Replacements in a minibinder against an actinomycete decarboxylase

A site built from helices and loops, with charged and nonpolar side chains close together, poses a chemical problem: a binder must repay the cost of stripping water from whatever it covers. The target here was 2-oxo-4-hydroxy-4-carboxy-5-ureidoimidazoline decarboxylase from Actinomycetes, and the binder had 69 residues in three helices. All structures and binding effects were computed, and none was measured.

Target sequence: MQLTTARFDVMPEDEAVALLLDCCSSRTWAHSVVAARPFGSRTVLLATAAAAAENLDGDDLADALSGHPRIGERSEHAASRREQSAVATADTDILDRLAAGNREYEERFGHVYLVRAAGRTAPELLEILERRLGNDPETEKAEMRAALAEITRLRLERIVTETAGSHT

Starting binder: MTPKEFMKMVEKYVLKAIEEGAFEEAIEQLKIWLEEAQEAAEADPENEELFEVVYSLEQLLQEAYNLNQ

Predicted complex (target, then binder):
Amino acid sequence: MQLTTARFDVMPEDEAVALLLDCCSSRTWAHSVVAARPFGSRTVLLATAAAAAENLDGDDLADALSGHPRIGERSEHAASRREQSAVATADTDILDRLAAGNREYEERFGHVYLVRAAGRTAPELLEILERRLGNDPETEKAEMRAALAEITRLRLERIVTETAGSHT
Amino acid sequence: MTPKEFMKMVEKYVLKAIEEGAFEEAIEQLKIWLEEAQEAAEADPENEELFEVVYSLEQLLQEAYNLNQ
């Protein structure tokens, strides 16, 4: 569903919150964005929403991260098949290295590797992942929060448009 | 085509999809391949290579979902 900033500014609170929760699963964040209405411009809306997402902490940050779980079973099938070995030991394959690095990242930091993928190649994503694997926890928390904010902004950009001549 | 040759073709496809930002198409194609691999593995439960293909496709699908932002 796509809509203008003007429509977003006046729609019922519950509907606005529901749309925002598709962008970031923190109710505190969603309510804080709705409370700042009216925005009047798409640029102000997007900037406000992204800044609020980047400043999430504690339980609110945990709620936001719950919207980015790994897809598929919690790996009961993968865990019970680990003895089949990940024999995809294909040399230096970018995708194999990304998969292995993602697993190492989640084990070390306790959440999925969040990164803005738009405009980046697989080697670039791997290079960023390998660098971030070396971060201390405080540095990585800041990187993850920045990535969360950027992804939240992109999702909101897809919902809120500068639709010329449309009032529906 | 052997399972290993199949997976190399799949990996090349996914690398191109990432470069092009074609994640939605890649997800749909990976789902098709995953369903076919699962059916093949169910039909031949002694073929460990087919279960490895299923596992690899699940990992690639997860990566595509993570990148489809």

Each round made replacements in the parent, the best binder so far, and only predicted improvements were carried forward.

Round 1 tried E19I in helix 1. The starting binder had no reliable placement, so Glu19 had no assignable contacts. Predicted affinity diminished versus the parent. The variant could not be placed either, leaving the decline unexplained.

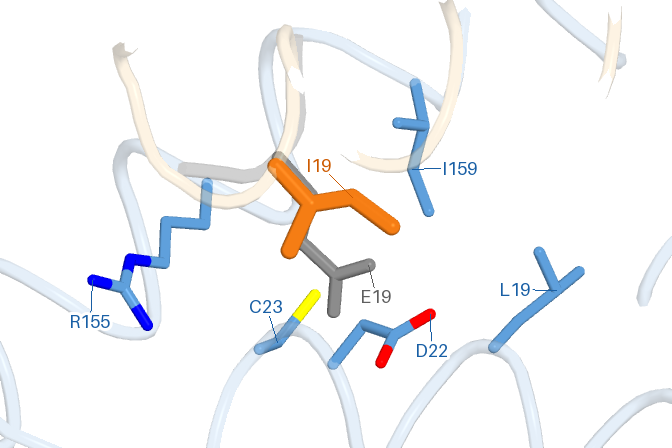
E19I, with the old binder laid onto the new pose, shows the old side chain in gray, the new in orange and target residues, including Asp22 and Arg155, in blue. Here and below, any dashes link polar atoms that lie close in one sampled model; only those that persist from model to model count as bonds in the text.

Round 2 combined F51W and E63L in helix 3 with Q69N at the terminus, again with no earlier contacts to compare. The modelled interaction was greatly reinforced, and this variant became the parent. Trp51 lay against target His77 and Ala78, and Leu63 against target Leu98. Asn69 hydrogen-bonded to the backbone of target Val115 and Ala117, touched target Ile151, and bonded through its own backbone to target Arg158. Nonpolar burial and polar anchoring probably cooperated, but no single replacement could be credited.

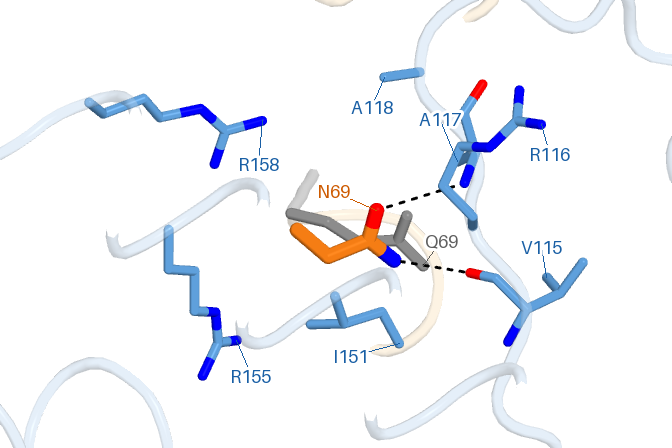
Q69N is shown with target Val115, Ala117, Ile151 and Arg158.

Round 3 introduced V14M in helix 1, where valine rested on target Leu95. Predicted binding was probably indistinguishable from the parent's. Methionine met the same leucine, apparently doing the same nonpolar job.

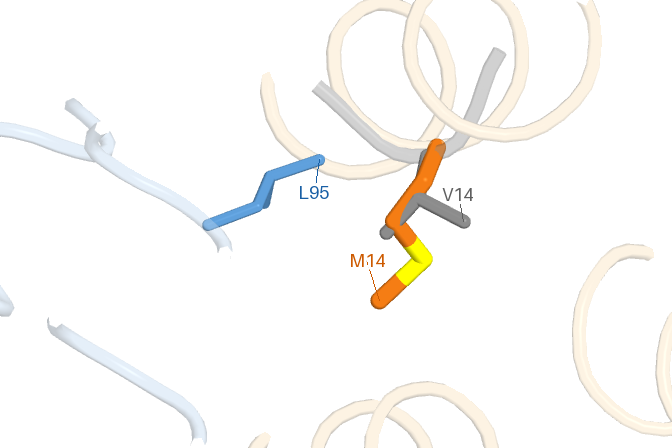
V14M is shown beside target Leu95.

Round 4 tested E58K in helix 3, where glutamate lay against target Arg74 and hydrogen-bonded to its backbone. The prediction was a poorer binder than the parent. Lysine only grazed target Ile71 and Ser75, and binder Glu52 came near the like-charged target Glu83. Losing the hydrogen bond and putting positive charge near an arginine probably both hurt.

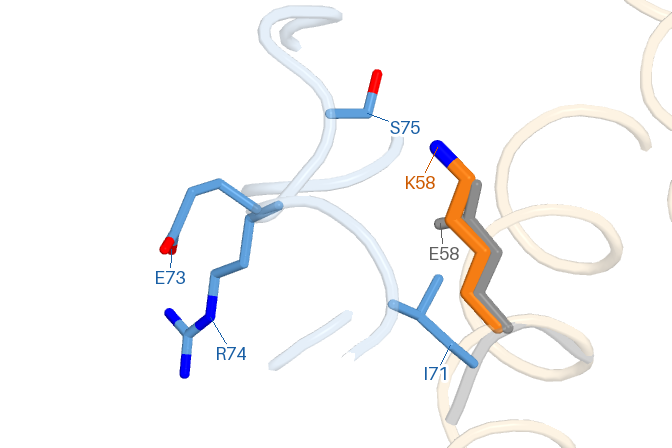
E58K is shown with target Ile71, Arg74 and Ser75.

Round 5 joined V14I and I18L in helix 1 with Q59Y in helix 3. The old residues touched target Leu95, Ala122 and Arg103, respectively. Taking on all three was predicted to bring a large loss of binding. The binder shifted: Ile14 stayed on target Leu95, Leu18 merely brushed target Leu95 and Arg120, and Tyr59 met target Ala79, Arg82 and Ala99 while bonding to the backbone of target Asp96. The bulky ring may have forced the shift, though its effect was not isolated.

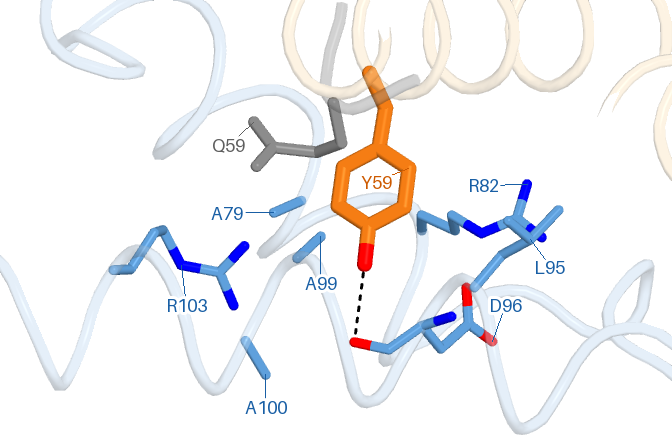
Q59Y is shown with target Arg82, Asp96, Ala99 and Arg103.

Round 6 made Y55F in helix 3, where tyrosine contacted target Ala79 and Arg82 and hydrogen-bonded to target Arg103. Computed affinity was retained. Phenylalanine lay against target Arg81 and Arg82, suggesting that the hydroxyl's bond was dispensable.

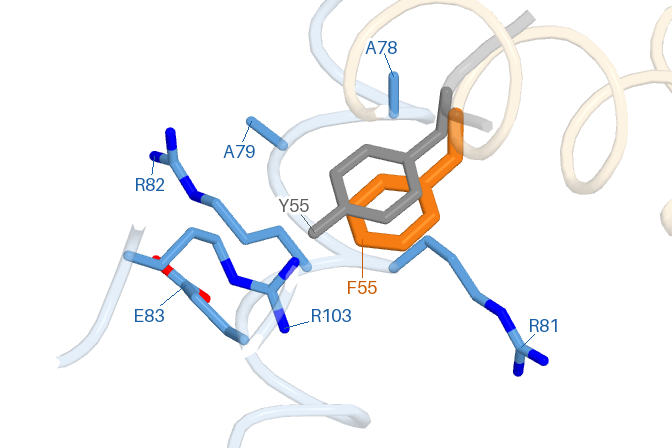
Y55F is shown with target Arg81, Arg82 and Arg103.

Round 7 tried L61V in helix 3, shortening a leucine that scarcely reached target Ile71. The modelled interaction was essentially undisturbed. Valine also just brushed Ile71, so there was probably little packing to lose.

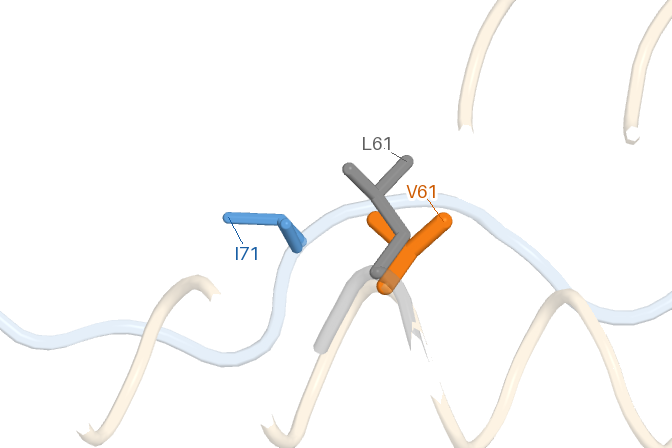
L61V is shown beside target Ile71.

Round 8 introduced Y65W late in helix 3, where tyrosine leaned on target Ile71. Predicted binding was probably looser than the parent's. Tryptophan covered target Pro69 as well as Ile71, and binder Asn66 gained a hydrogen bond to target Asn102. These added contacts did not explain the decline.

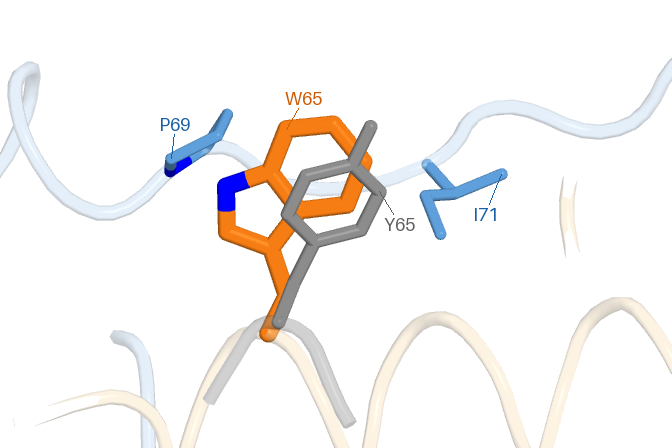
Y65W is shown with target Pro69 and Ile71.

Round 9 tested L34E in helix 2, where leucine touched target Arg74. The variant was predicted to be on par with the parent. Glutamate kept the contact and added a salt bridge to that arginine, whose benefit may have been offset by the cost of shedding water.

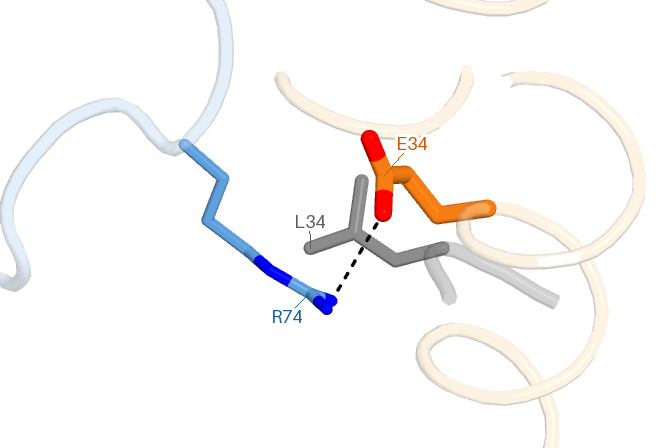
L34E is shown beside target Arg74.

Round 10 made L63K in helix 3, where leucine sat against target Leu98. With this replacement, a severe loss of binding was expected. The binder no longer had a reliable placement, probably because a charged side chain was ill suited to burial on that nonpolar patch. The unplaced starting binder had also carried a charge here.

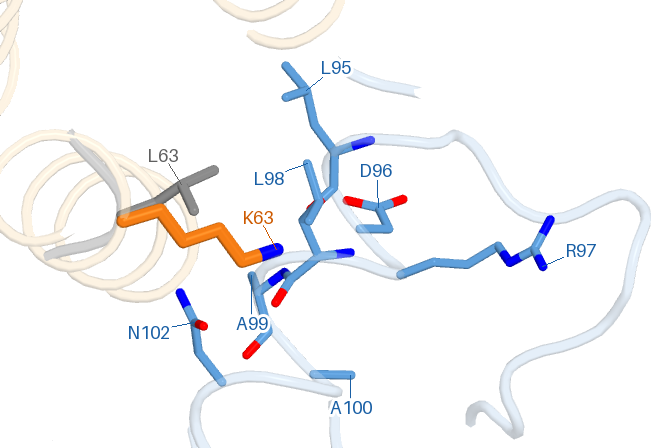
L63K is laid onto the parent's pose, with target Leu95, Leu98, Ala99 and Asn102.

Round 11 tried F23Y in helix 2, adding a hydroxyl to a ring that touched target Ala117. Predicted affinity improved, and the variant became the parent. Tyr23 kept that contact, while binder Leu63 reached target Asn102 and binder Asn66 hydrogen-bonded to target Asn102 and Glu106. The hydroxyl had no evident target partner, so the gain may have come indirectly from better seating of helix 3.

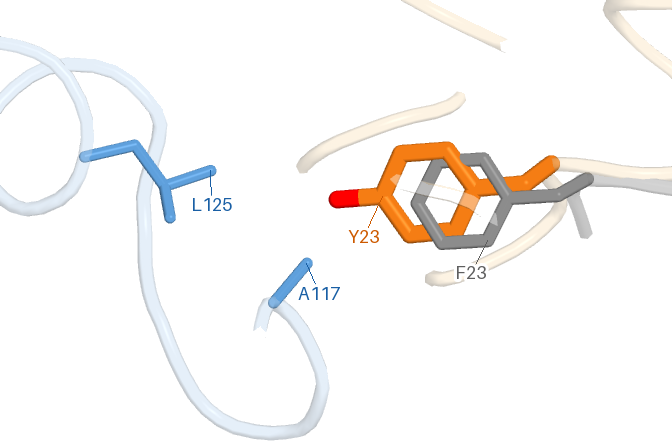
F23Y is shown with target Ala117 and Leu125.

Round 12 introduced L61P, replacing a leucine that in this parent rested on target Ile71. The modelled interaction was badly undermined, and no dependable placement remained. Since valine had been tolerated, the likely cause was distortion of helix 3 by proline, which lacks the amide hydrogen needed for helical hydrogen bonding.

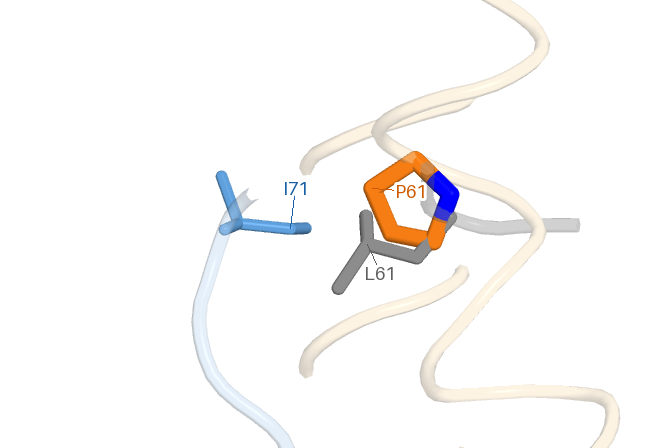
L61P is laid onto the parent's pose, beside target Ile71.

Round 13 tested Q38K in helix 2, where glutamine contacted target Arg74. Computed binding was hard to distinguish from the parent's. Lysine found no lasting partner, and the hydrogen bond from binder Glu58 moved from the backbone of target Arg74 to that of Ser75. The glutamine's contact appeared to contribute little.

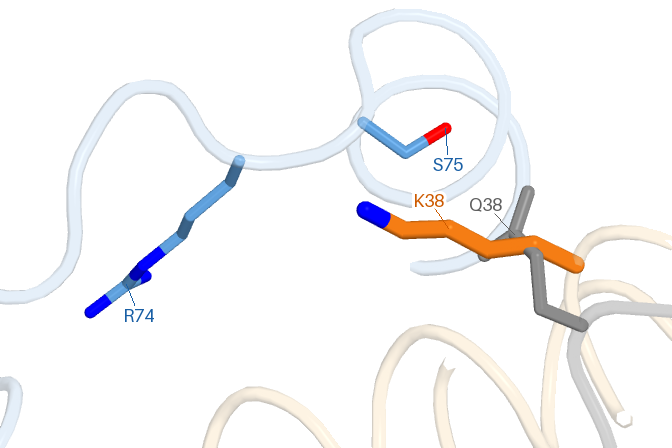
Q38K is shown with target Arg74 and Ser75.

Round 14 made Y55H, replacing the tyrosine that touched target Arg82 and bonded to target Arg103. By prediction, this was likely a poorer binder than the parent. Histidine only skimmed target Ser75 and Ala78. Phenylalanine had given up the same hydrogen bond without penalty, and the contacts alone did not settle the cause.

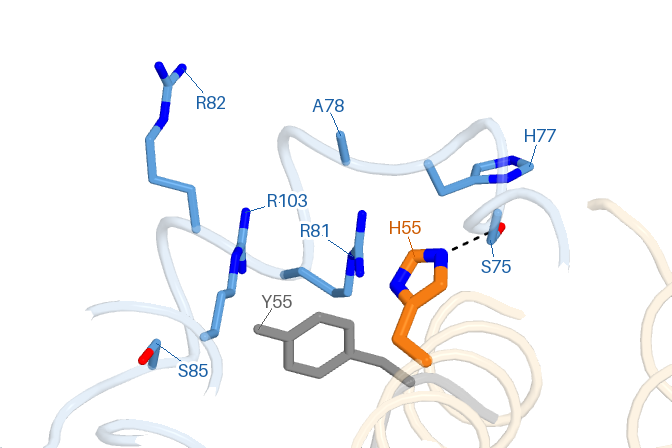
Y55H is shown with target Ser75, Ala78, Arg82 and Arg103.

Round 15 tried Q59D in helix 3, where glutamine hydrogen-bonded to target Arg103. Taking on aspartate was predicted to improve binding, and the variant became the parent. Asp59 formed salt bridges with both target Arg74 and Arg103, and binder Glu58 gained contacts with target Ile71 and the Ser75 backbone. A carboxylate shared between two arginines plausibly outweighed the lost salt bridge between binder Glu48 and target Arg81.

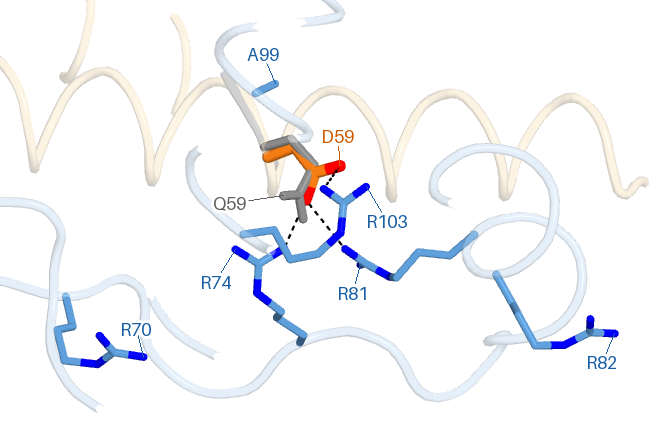
Q59D is shown with target Arg74, Ala99 and Arg103.

Round 16 introduced Y55R, with the tyrosine now lying against target Ser80 and Arg81. Predicted affinity stayed about level with the parent's. Arginine held no steady target contact, while binder Gln62 gained a hydrogen bond to the backbone of target Pro69. Packing at position 55 thus seemed unnecessary in this parent, and histidine's earlier penalty remained unexplained.

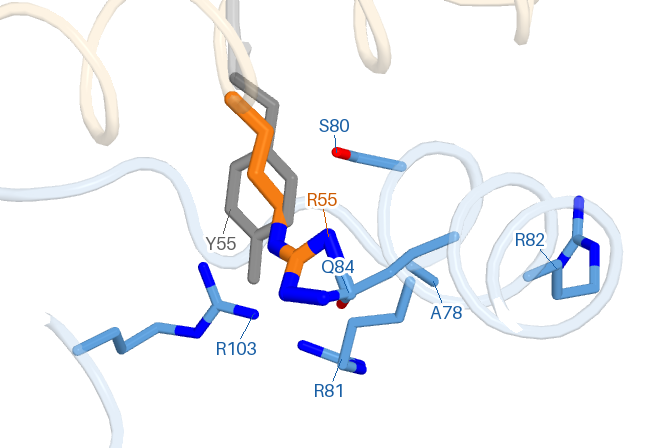
Y55R is shown with target Ser80, Arg81 and Arg82.

Round 17 tested L60I in helix 3, where leucine met target Leu95. The modelled interaction was reinforced, and the replacement was kept. Isoleucine held the same contact, and binder Leu63 additionally reached target Ala99. Branching nearer the backbone may have let the helix fit more snugly.

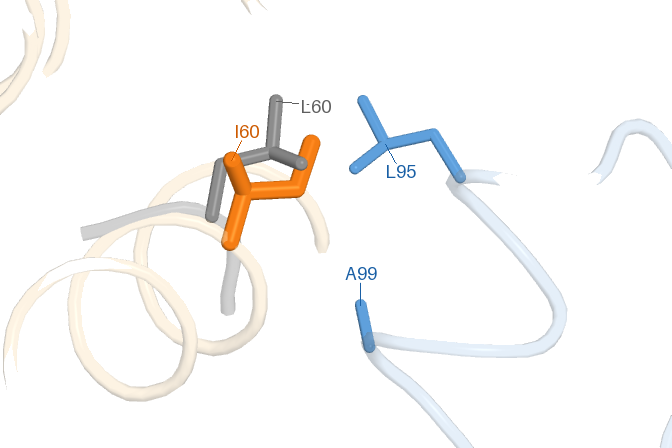
L60I is shown with target Leu95 and Ala99.

The best design overall carried F23Y, F51W, Q59D, L60I, E63L and Q69N. It was predicted to bind far better than the start, with a confidently modelled interface.

Final binder: MTPKEFMKMVEKYVLKAIEEGAYEEAIEQLKIWLEEAQEAAEADPENEELWEVVYSLEDILQLAYNLNN

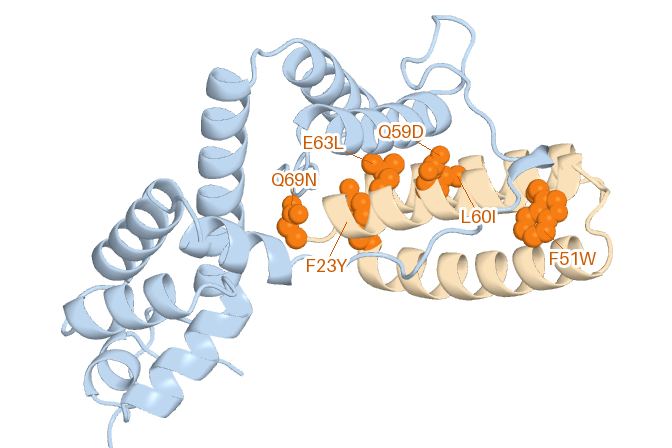
The final complex is shown with the target in pale blue, the binder in pale orange and the side chains that differ from the start as orange spheres.

The predictions favored an interface carried mainly by helix 3. They favored aliphatic side chains on the target's Leu95, Leu98 and Ala99 patch: leucine at binder position 63, isoleucine at 60, and valine or methionine at 14. Beside these they favored acids, with binder Asp59 bridging target Arg74 and Arg103 and binder Glu58 hydrogen-bonding to the target loop at Ser75. Tyrosine was preferred at binder position 23, on target Ala117, and at 65, on target Ile71. Binder Trp51 on target His77 and binder Asn69 on the target backbone held the two ends, although neither was tested alone. Binder positions 34 and 38 tolerated the changes tried.

The predictions argued against lysine at binder position 58 or 63, proline at 61, tryptophan at 65, histidine at 55, and the combination of V14I, I18L and Q59Y. Extra contacts alone were not reliably favored, so a larger ring or a new salt bridge had to be judged by where it sat.